The target is thioredoxin from an unclassified Hydrogenobaculum, a member of a family of small redox proteins.

Target sequence: MFKDMIEVTDKDIYQKVMASDTPAILIVTSPDNPRNQEFYEAIAKYIKLYGDKIGFYYLDTTKNDSQQDFGLWAEPSILCFAETMEMDRYENPPTDEQLQASINRMLRIK

The binder is a nanobody, with this starting sequence: QVQLQESGGGLVQPGGSLRLSCAASGFTSSLVILGWFRQAPGKEREFVAASSRYGHFTNYADSVKGRFTISTDNAKNTVYLQMNSLNSGDTAVYYCAAATRGIYNTGPPERYDYWGQGTQVTVSS

Computed backbone of the complex, before any changes:
Amino acid sequence: MFKDMIEVTDKDIYQKVMASDTPAILIVTSPDNPRNQEFYEAIAKYIKLYGDKIGFYYLDTTKNDSQQDFGLWAEPSILCFAETMEMDRYENPPTDEQLQASINRMLRIK
Amino acid sequence: QVQLQESGGGLVQPGGSLRLSCAASGFTSSLVILGWFRQAPGKEREFVAASSRYGHFTNYADSVKGRFTISTDNAKNTVYLQMNSLNSGDTAVYYCAAATRGIYNTGPPERYDYWGQGTQVTVSS
């Protein structure tokens, strides 16, 4: 679905995304969602900038059920995790200012 | 607003079992995590167990692992705590708690947005 992101499933999402010491950004969507490109474009440069400090993942809602537990109102959605907690969520594509602020909180940068 | 109501507390002998229930009402669609804390007299409120709404993610305090089981019934907006092999160290007021954002560890109390009034559990011979 997204070539430069790591796919997670119900089997490994907890360990890789929520329980990891590494902060994570997760896209929750389905392969045929017409807004996928729009959401990907909002984060693409940040994958290059922060890929060594933040894990970038996606969860396919056609193959998994764990997304039910996030309480999401929209698909696609972006979830930001750090310190084993959800830090932010975006149910529309974030602006650069919004996503940079989220990343600063996830990495504890002033 | 969300209201949480606990039930099922009581007096039980060592080695016994109790099942606590917590019913959520109000704007419950916003809740992501449901959990239990407890507080013994003179002590800080401590984490017991938490579950995500559909049960895909659960956590337990080390002191209760293997003895307590958290579960959910989303149709009733209810979370349960099955407590087995109870001992005197389990005597406390048990509080239901809920959060609108994900908490995937033993999480501090200040991360929970809503709290119940508590139900007393007393373990004595």

Numbering runs sequentially along each chain, not by an antibody scheme. Every structure and binding outcome here comes from a structure prediction, not from measurement.

The site has two parts. Binder CDR2 faces the target's helical stretch from Asp65 to Phe70, while CDR3 lies along target residues Thr84 to Met87, at a strand edge. Between them is a largely hydrophobic patch of target Tyr14, Met18 and Phe81. Each variant is compared with the baseline, the best design so far, and substitutions always refer to the binder.

The first variant combines Ser52Asn and Tyr104Ile. Ser52 hydrogen-bonds to target Asp69; Tyr104 rests on target Met18, Phe81 and Thr84, its backbone bonding to Tyr14 and Thr84. Predicted affinity falls sharply, and no reliable binding mode emerges. Both halves of the interface are altered, so either substitution could be responsible.

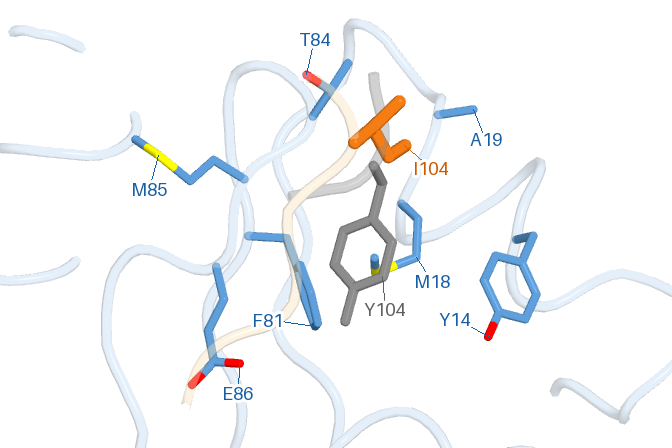
Tyr104Ile near target Tyr14, Met18, Phe81 and Thr84, with the old side chain gray, the new one orange and target residues blue. The close-ups each come from a single predicted structure, whose polar contacts are dashed; the discussion ignores those that don't recur across predictions.

Next come Phe57Gln and Asn59Glu. Phe57 lies against target Ile13, Tyr14, Met18, Asp69 and Phe70, whereas Asn59 only grazes Tyr14. The calculation strongly disfavors the pair and leaves the pose uncertain. A polar amide is probably a poor replacement for a ring among hydrophobic neighbors, though the added charge may also matter.

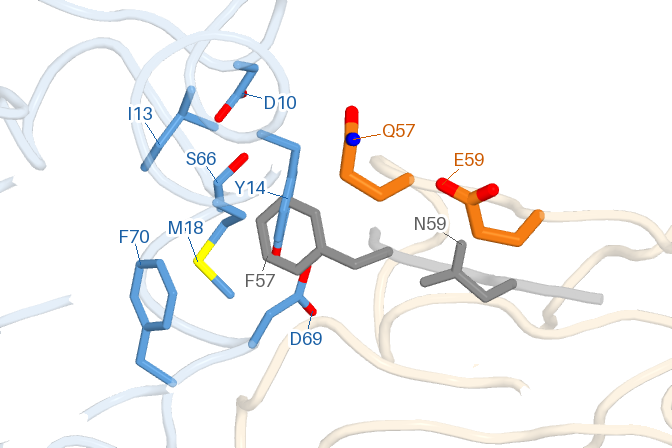
Phe57Gln and Asn59Glu beside target Ile13, Tyr14, Met18 and Phe70.

Ser52Asp changes the serine bonded to target Asp69, and Gly102Leu changes a glycine whose backbone pairs with target Glu86. Together they are predicted to be very damaging, with no dependable pose. Aspartate would face a like charge, and leucine may crowd the close backbone approach.

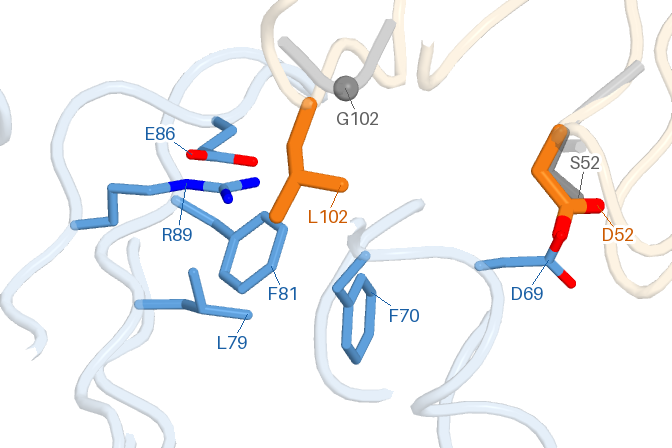
Ser52Asp and Gly102Leu, overlaid on the baseline pose, near target Asp69, Phe81 and Glu86.

Phe57Val replaces the ring against target Tyr14 and Phe70, while Ile103Pro replaces a residue that brushes target Thr84. Predicted affinity is much lower, and the binder cannot be placed with confidence. Valine may be too small for the patch, and proline could distort CDR3.

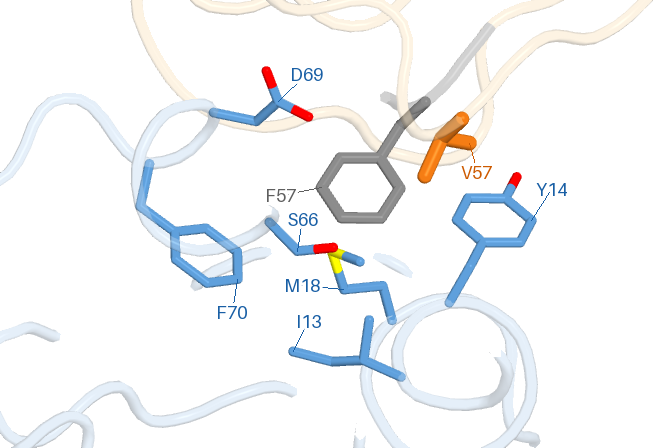
Phe57Val near target Tyr14, Met18 and Phe70.

Tyr54Phe comes with Gly55Arg. Tyr54 leans on target Gln68 and Asp69 and bonds to Asp69 through its backbone; Gly55 only skims Asp69. The modelled interface deteriorates severely, leaving no trustworthy pose. Glycine allows backbone angles that other residues resist, so the loop's shape may suffer, although the lost hydroxyl cannot be excluded.

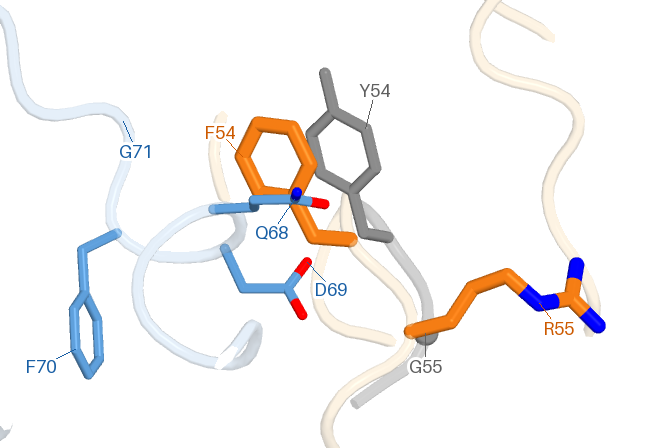
Tyr54Phe and Gly55Arg, overlaid on the baseline pose, near target Gln68 and Asp69.

Tyr54Val and Tyr104Leu exchange the ring on target Gln68 and the ring on target Met18 and Phe81 for aliphatic groups. Predicted affinity falls, and the placement is unresolved. Hydrophobicity alone may not replace a broad, flat side chain.

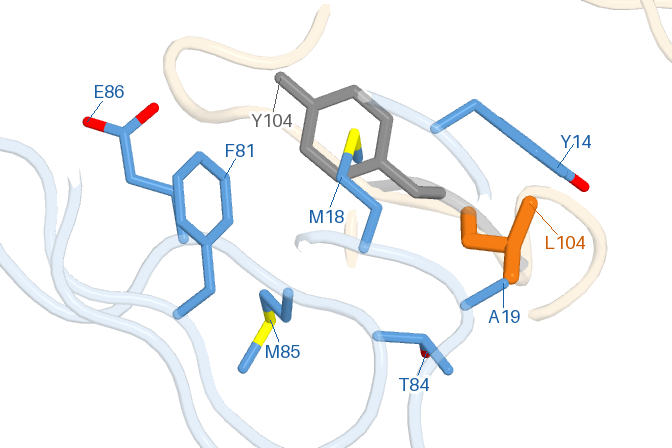
Tyr104Leu near target Met18, Phe81 and Thr84.

In Val32Tyr with Tyr54Thr, the original residues contact target Phe70 and target Gln68 and Asp69, respectively. This variant is disfavored by the calculation, which finds no convincing arrangement. Tyrosine may be too bulky at position 32, or threonine may cover too little at 54.

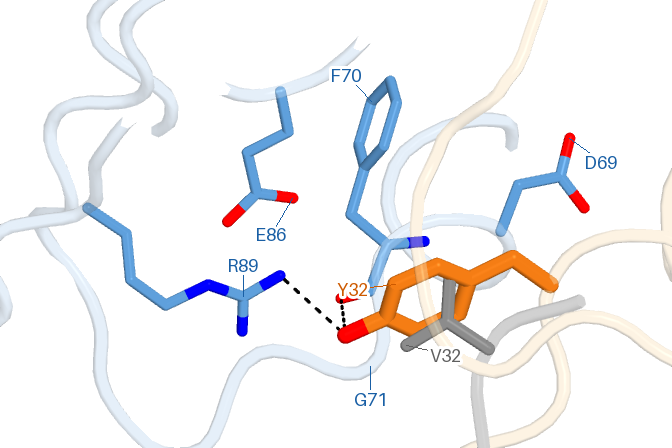
Val32Tyr near target Asp69, Phe70 and Arg89.

Tyr54Ala and Tyr104Thr shorten the side chains resting on target Gln68 and on target Met18 and Phe81. Predicted affinity is lower, again without a settled pose. Lost packing is a plausible cause.

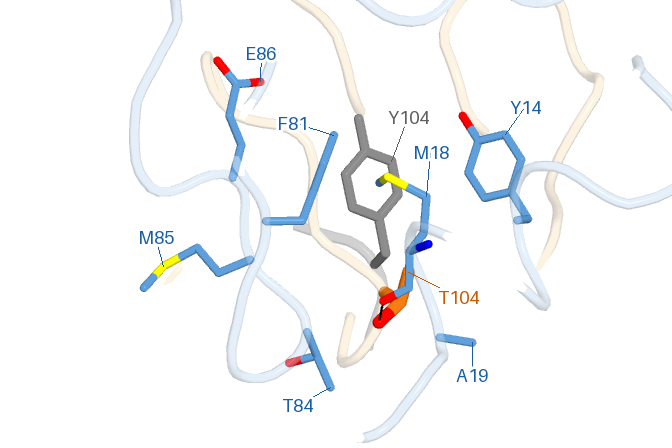
Tyr104Thr near target Met18, Phe81 and Thr84.

Asn59Phe is paired with Asn105Ser. Asn59 makes glancing contact with target Tyr14, and Asn105 touches and hydrogen-bonds to target Thr84. The modelled interface improves, and this variant becomes the baseline. Phe59 now packs against Tyr14, while Ser105 preserves both interactions with Thr84. The new aromatic contact is the likelier explanation, though neither substitution is tested alone.

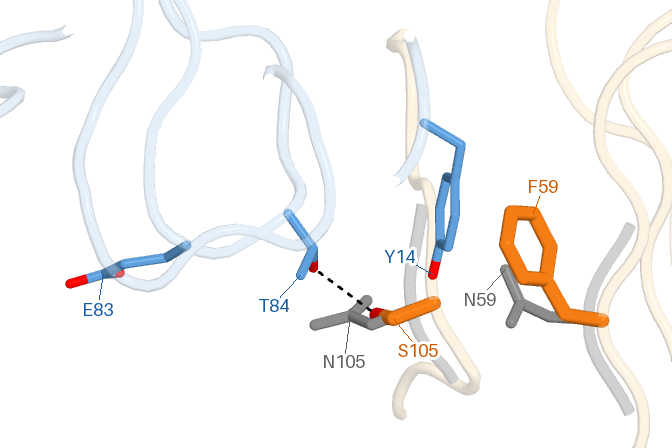
Asn59Phe and Asn105Ser beside target Tyr14 and Thr84.

Leu34Met alters a CDR1 residue with no persistent target contact, and Ser105Asp alters the serine bonded to target Thr84. Predicted affinity rises, so both are carried forward. Met34 stays off the target, and Asp105 touches Thr84 without the hydrogen bond. These contacts do not explain the gain.

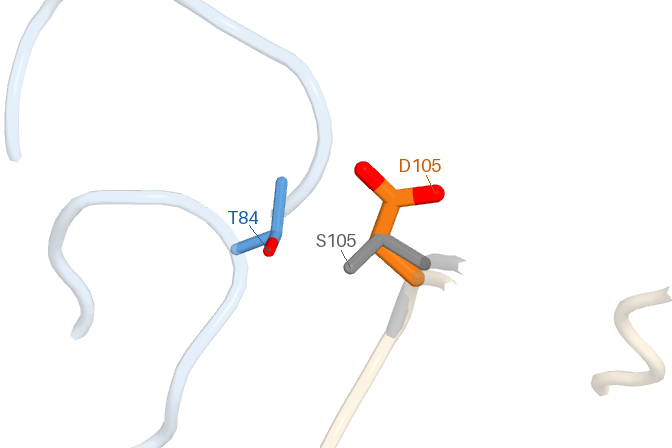
Ser105Asp beside target Thr84.

Phe57Leu and Asp105Glu replace the ring spanning target Ile13, Tyr14, Met18 and Phe70 and the aspartate on target Thr84. The pair is predicted to be highly damaging, and no clear binding mode remains. As with glutamine and valine, the missing ring at 57 is a reasonable suspect, but the longer glutamate may contribute.

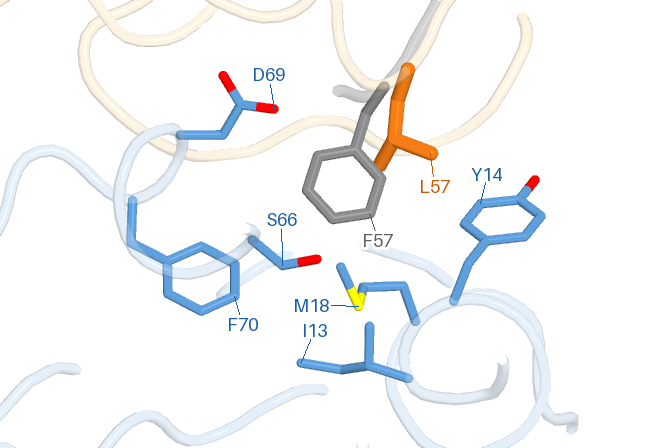
Phe57Leu near target Tyr14, Met18 and Phe70.

Tyr104His changes the residue on target Met18 and Phe81, and Arg111Lys the one on target Met85. Predicted affinity drops steeply. The binder shifts: His104 touches Thr84 and Met85 but leaves the hydrophobic patch, Lys111 loses steady contact, and Gly102 no longer bonds to target Glu86. A smaller, more polar ring may hold CDR3 in place less well.

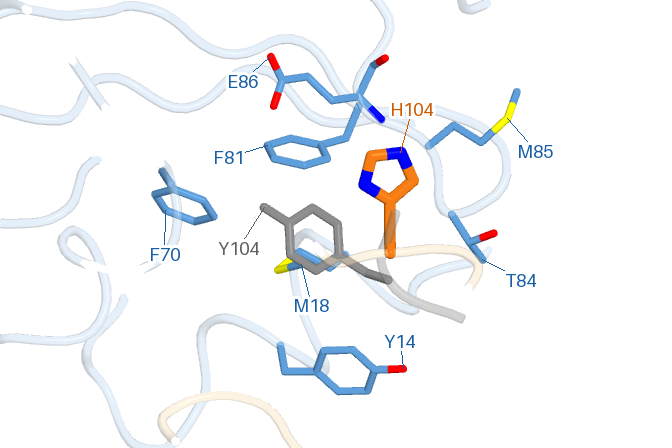
Tyr104His near target Met18, Phe81, Thr84 and Met85.

Arg101His, at a residue lying against target Glu86, accompanies Tyr104Val at the Met18 and Phe81 patch. The calculation heavily disfavors this variant. In a shifted pose, His101 has no lasting contact, and Val104 keeps Met18 and Thr84 but loses Phe81 and its backbone hydrogen bonds. Gly102 also loses its backbone pairing with Glu86, suggesting that these side chains help position the main chain.

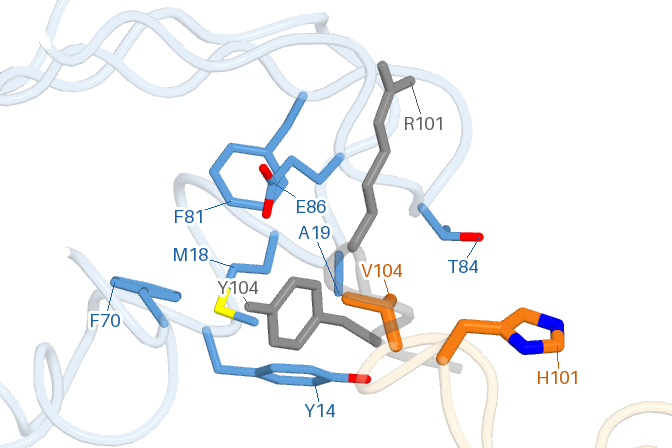
Arg101His and Tyr104Val near target Met18, Phe81, Thr84 and Glu86.

Val32Ala and Asp105Gly trim two side chains. In this baseline, Val32 lightly touches target Asp69, Phe70, Gly71 and Arg89, and Asp105 rests on target Thr84. Predicted affinity is lower. Neither replacement keeps a steady contact, and Gly102 loses a hydrogen bond to target Glu86. Even peripheral packing may help, or glycine may loosen CDR3.

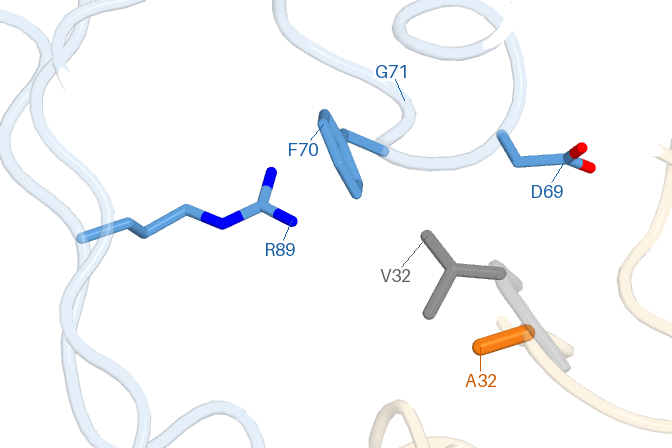
Val32Ala near target Asp69, Phe70, Gly71 and Arg89.

Phe59Asn reverses the earlier substitution against target Tyr14, while Tyr104Phe removes the hydroxyl from the ring on target Met18 and Phe81. The modelled interface deteriorates greatly. Asn59 hydrogen-bonds to Tyr14 instead of packing on it; Phe104 retains its packing and its backbone pairing with Thr84, but loses the backbone bond to Tyr14. Weaker engagement of Tyr14 from both positions may account for the loss.

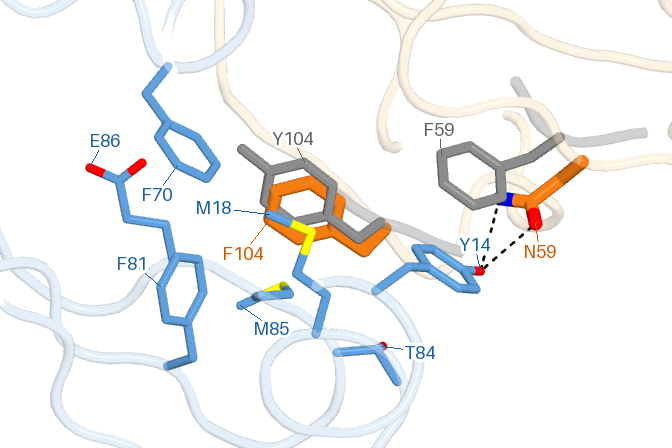
Phe59Asn and Tyr104Phe near target Tyr14, Met18, Phe81 and Thr84.

Val32Ile enlarges the residue skimming target Phe70. It comes with His56Thr, where the histidine contacts target Asp65, Ser66 and Asp69 and hydrogen-bonds to Asp69. The pair is predicted to be tolerated, with essentially no change, and the baseline stays. Ile32 makes the same light contacts, and Thr56 gives up Asp65 but keeps the bonds to Asp69, which may be why little changes.

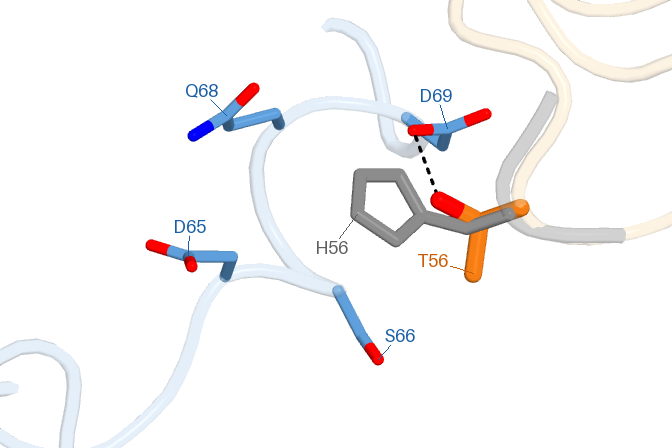
His56Thr near target Asp65, Ser66 and Asp69.

His56Arg replaces that same histidine at target Asp65 and Asp69, and Phe57Tyr adds a hydroxyl to the ring against target Tyr14 and Phe70. The combination is favored by the calculation and becomes the baseline. Arg56 contacts Asp65 and Ser66 and keeps only the backbone bond to Asp69. Tyr57 retains Tyr14, Asp69 and Phe70 but leaves Ile13, Met18 and Ser66. Elsewhere, binder Arg53 gains a backbone bond to Asp69, and binder Arg101 forms a salt bridge with target Asp88. Positive charge near an acidic surface may help, but the credit cannot be divided.

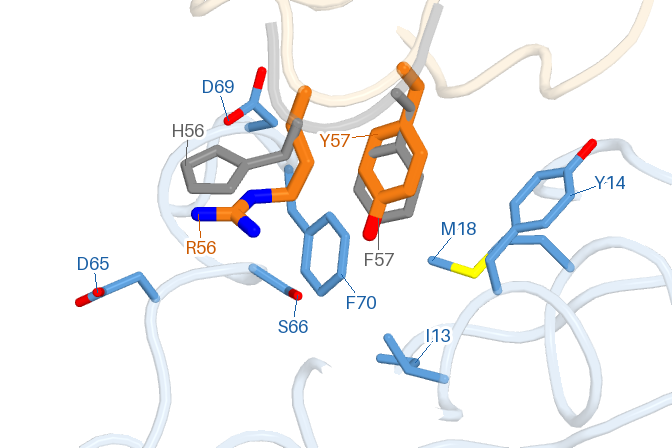
His56Arg and Phe57Tyr near target Tyr14, Asp65, Ser66, Asp69 and Phe70.

This is the best design overall, carrying Leu34Met, His56Arg, Phe57Tyr, Asn59Phe and Asn105Asp. Its interface is modelled with confidence, and its predicted affinity is much higher than at the start.

Final sequence: QVQLQESGGGLVQPGGSLRLSCAASGFTSSLVIMGWFRQAPGKEREFVAASSRYGRYTFYADSVKGRFTISTDNAKNTVYLQMNSLNSGDTAVYYCAAATRGIYDTGPPERYDYWGQGTQVTVSS

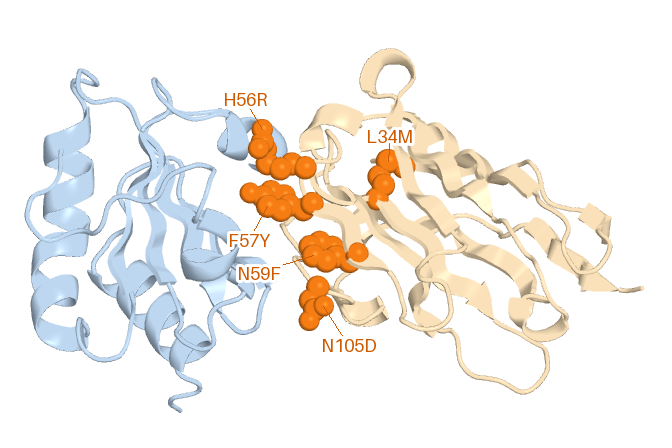
The whole complex, with the target pale blue, the binder pale orange and side chains that differ from the start as orange spheres.

Because substitutions come in pairs, the preferences at individual positions remain inferences. The predictions favor a CDR2 that surrounds target Asp69 with hydrogen bonds from Ser52 and the backbone of residues 53 to 56, with Tyr54 and Gly55 retained. Position 56 accepts histidine, threonine or arginine. They favor aromatic rings at 57 and 59, against target Phe70 and Tyr14, and valine or isoleucine at 32.

In CDR3, they favor Tyr104 on target Met18 and Phe81, Gly102 pairing with target Glu86, Arg101 reaching target Asp88, Arg111 on target Met85, and a short polar residue at 105 against target Thr84. The changes to avoid, by these calculations, are non-aromatic residues at 57, any tested replacement of Ser52, Tyr54 or Tyr104, and bulk or proline at positions 55, 102 and 103, where loop shape probably matters.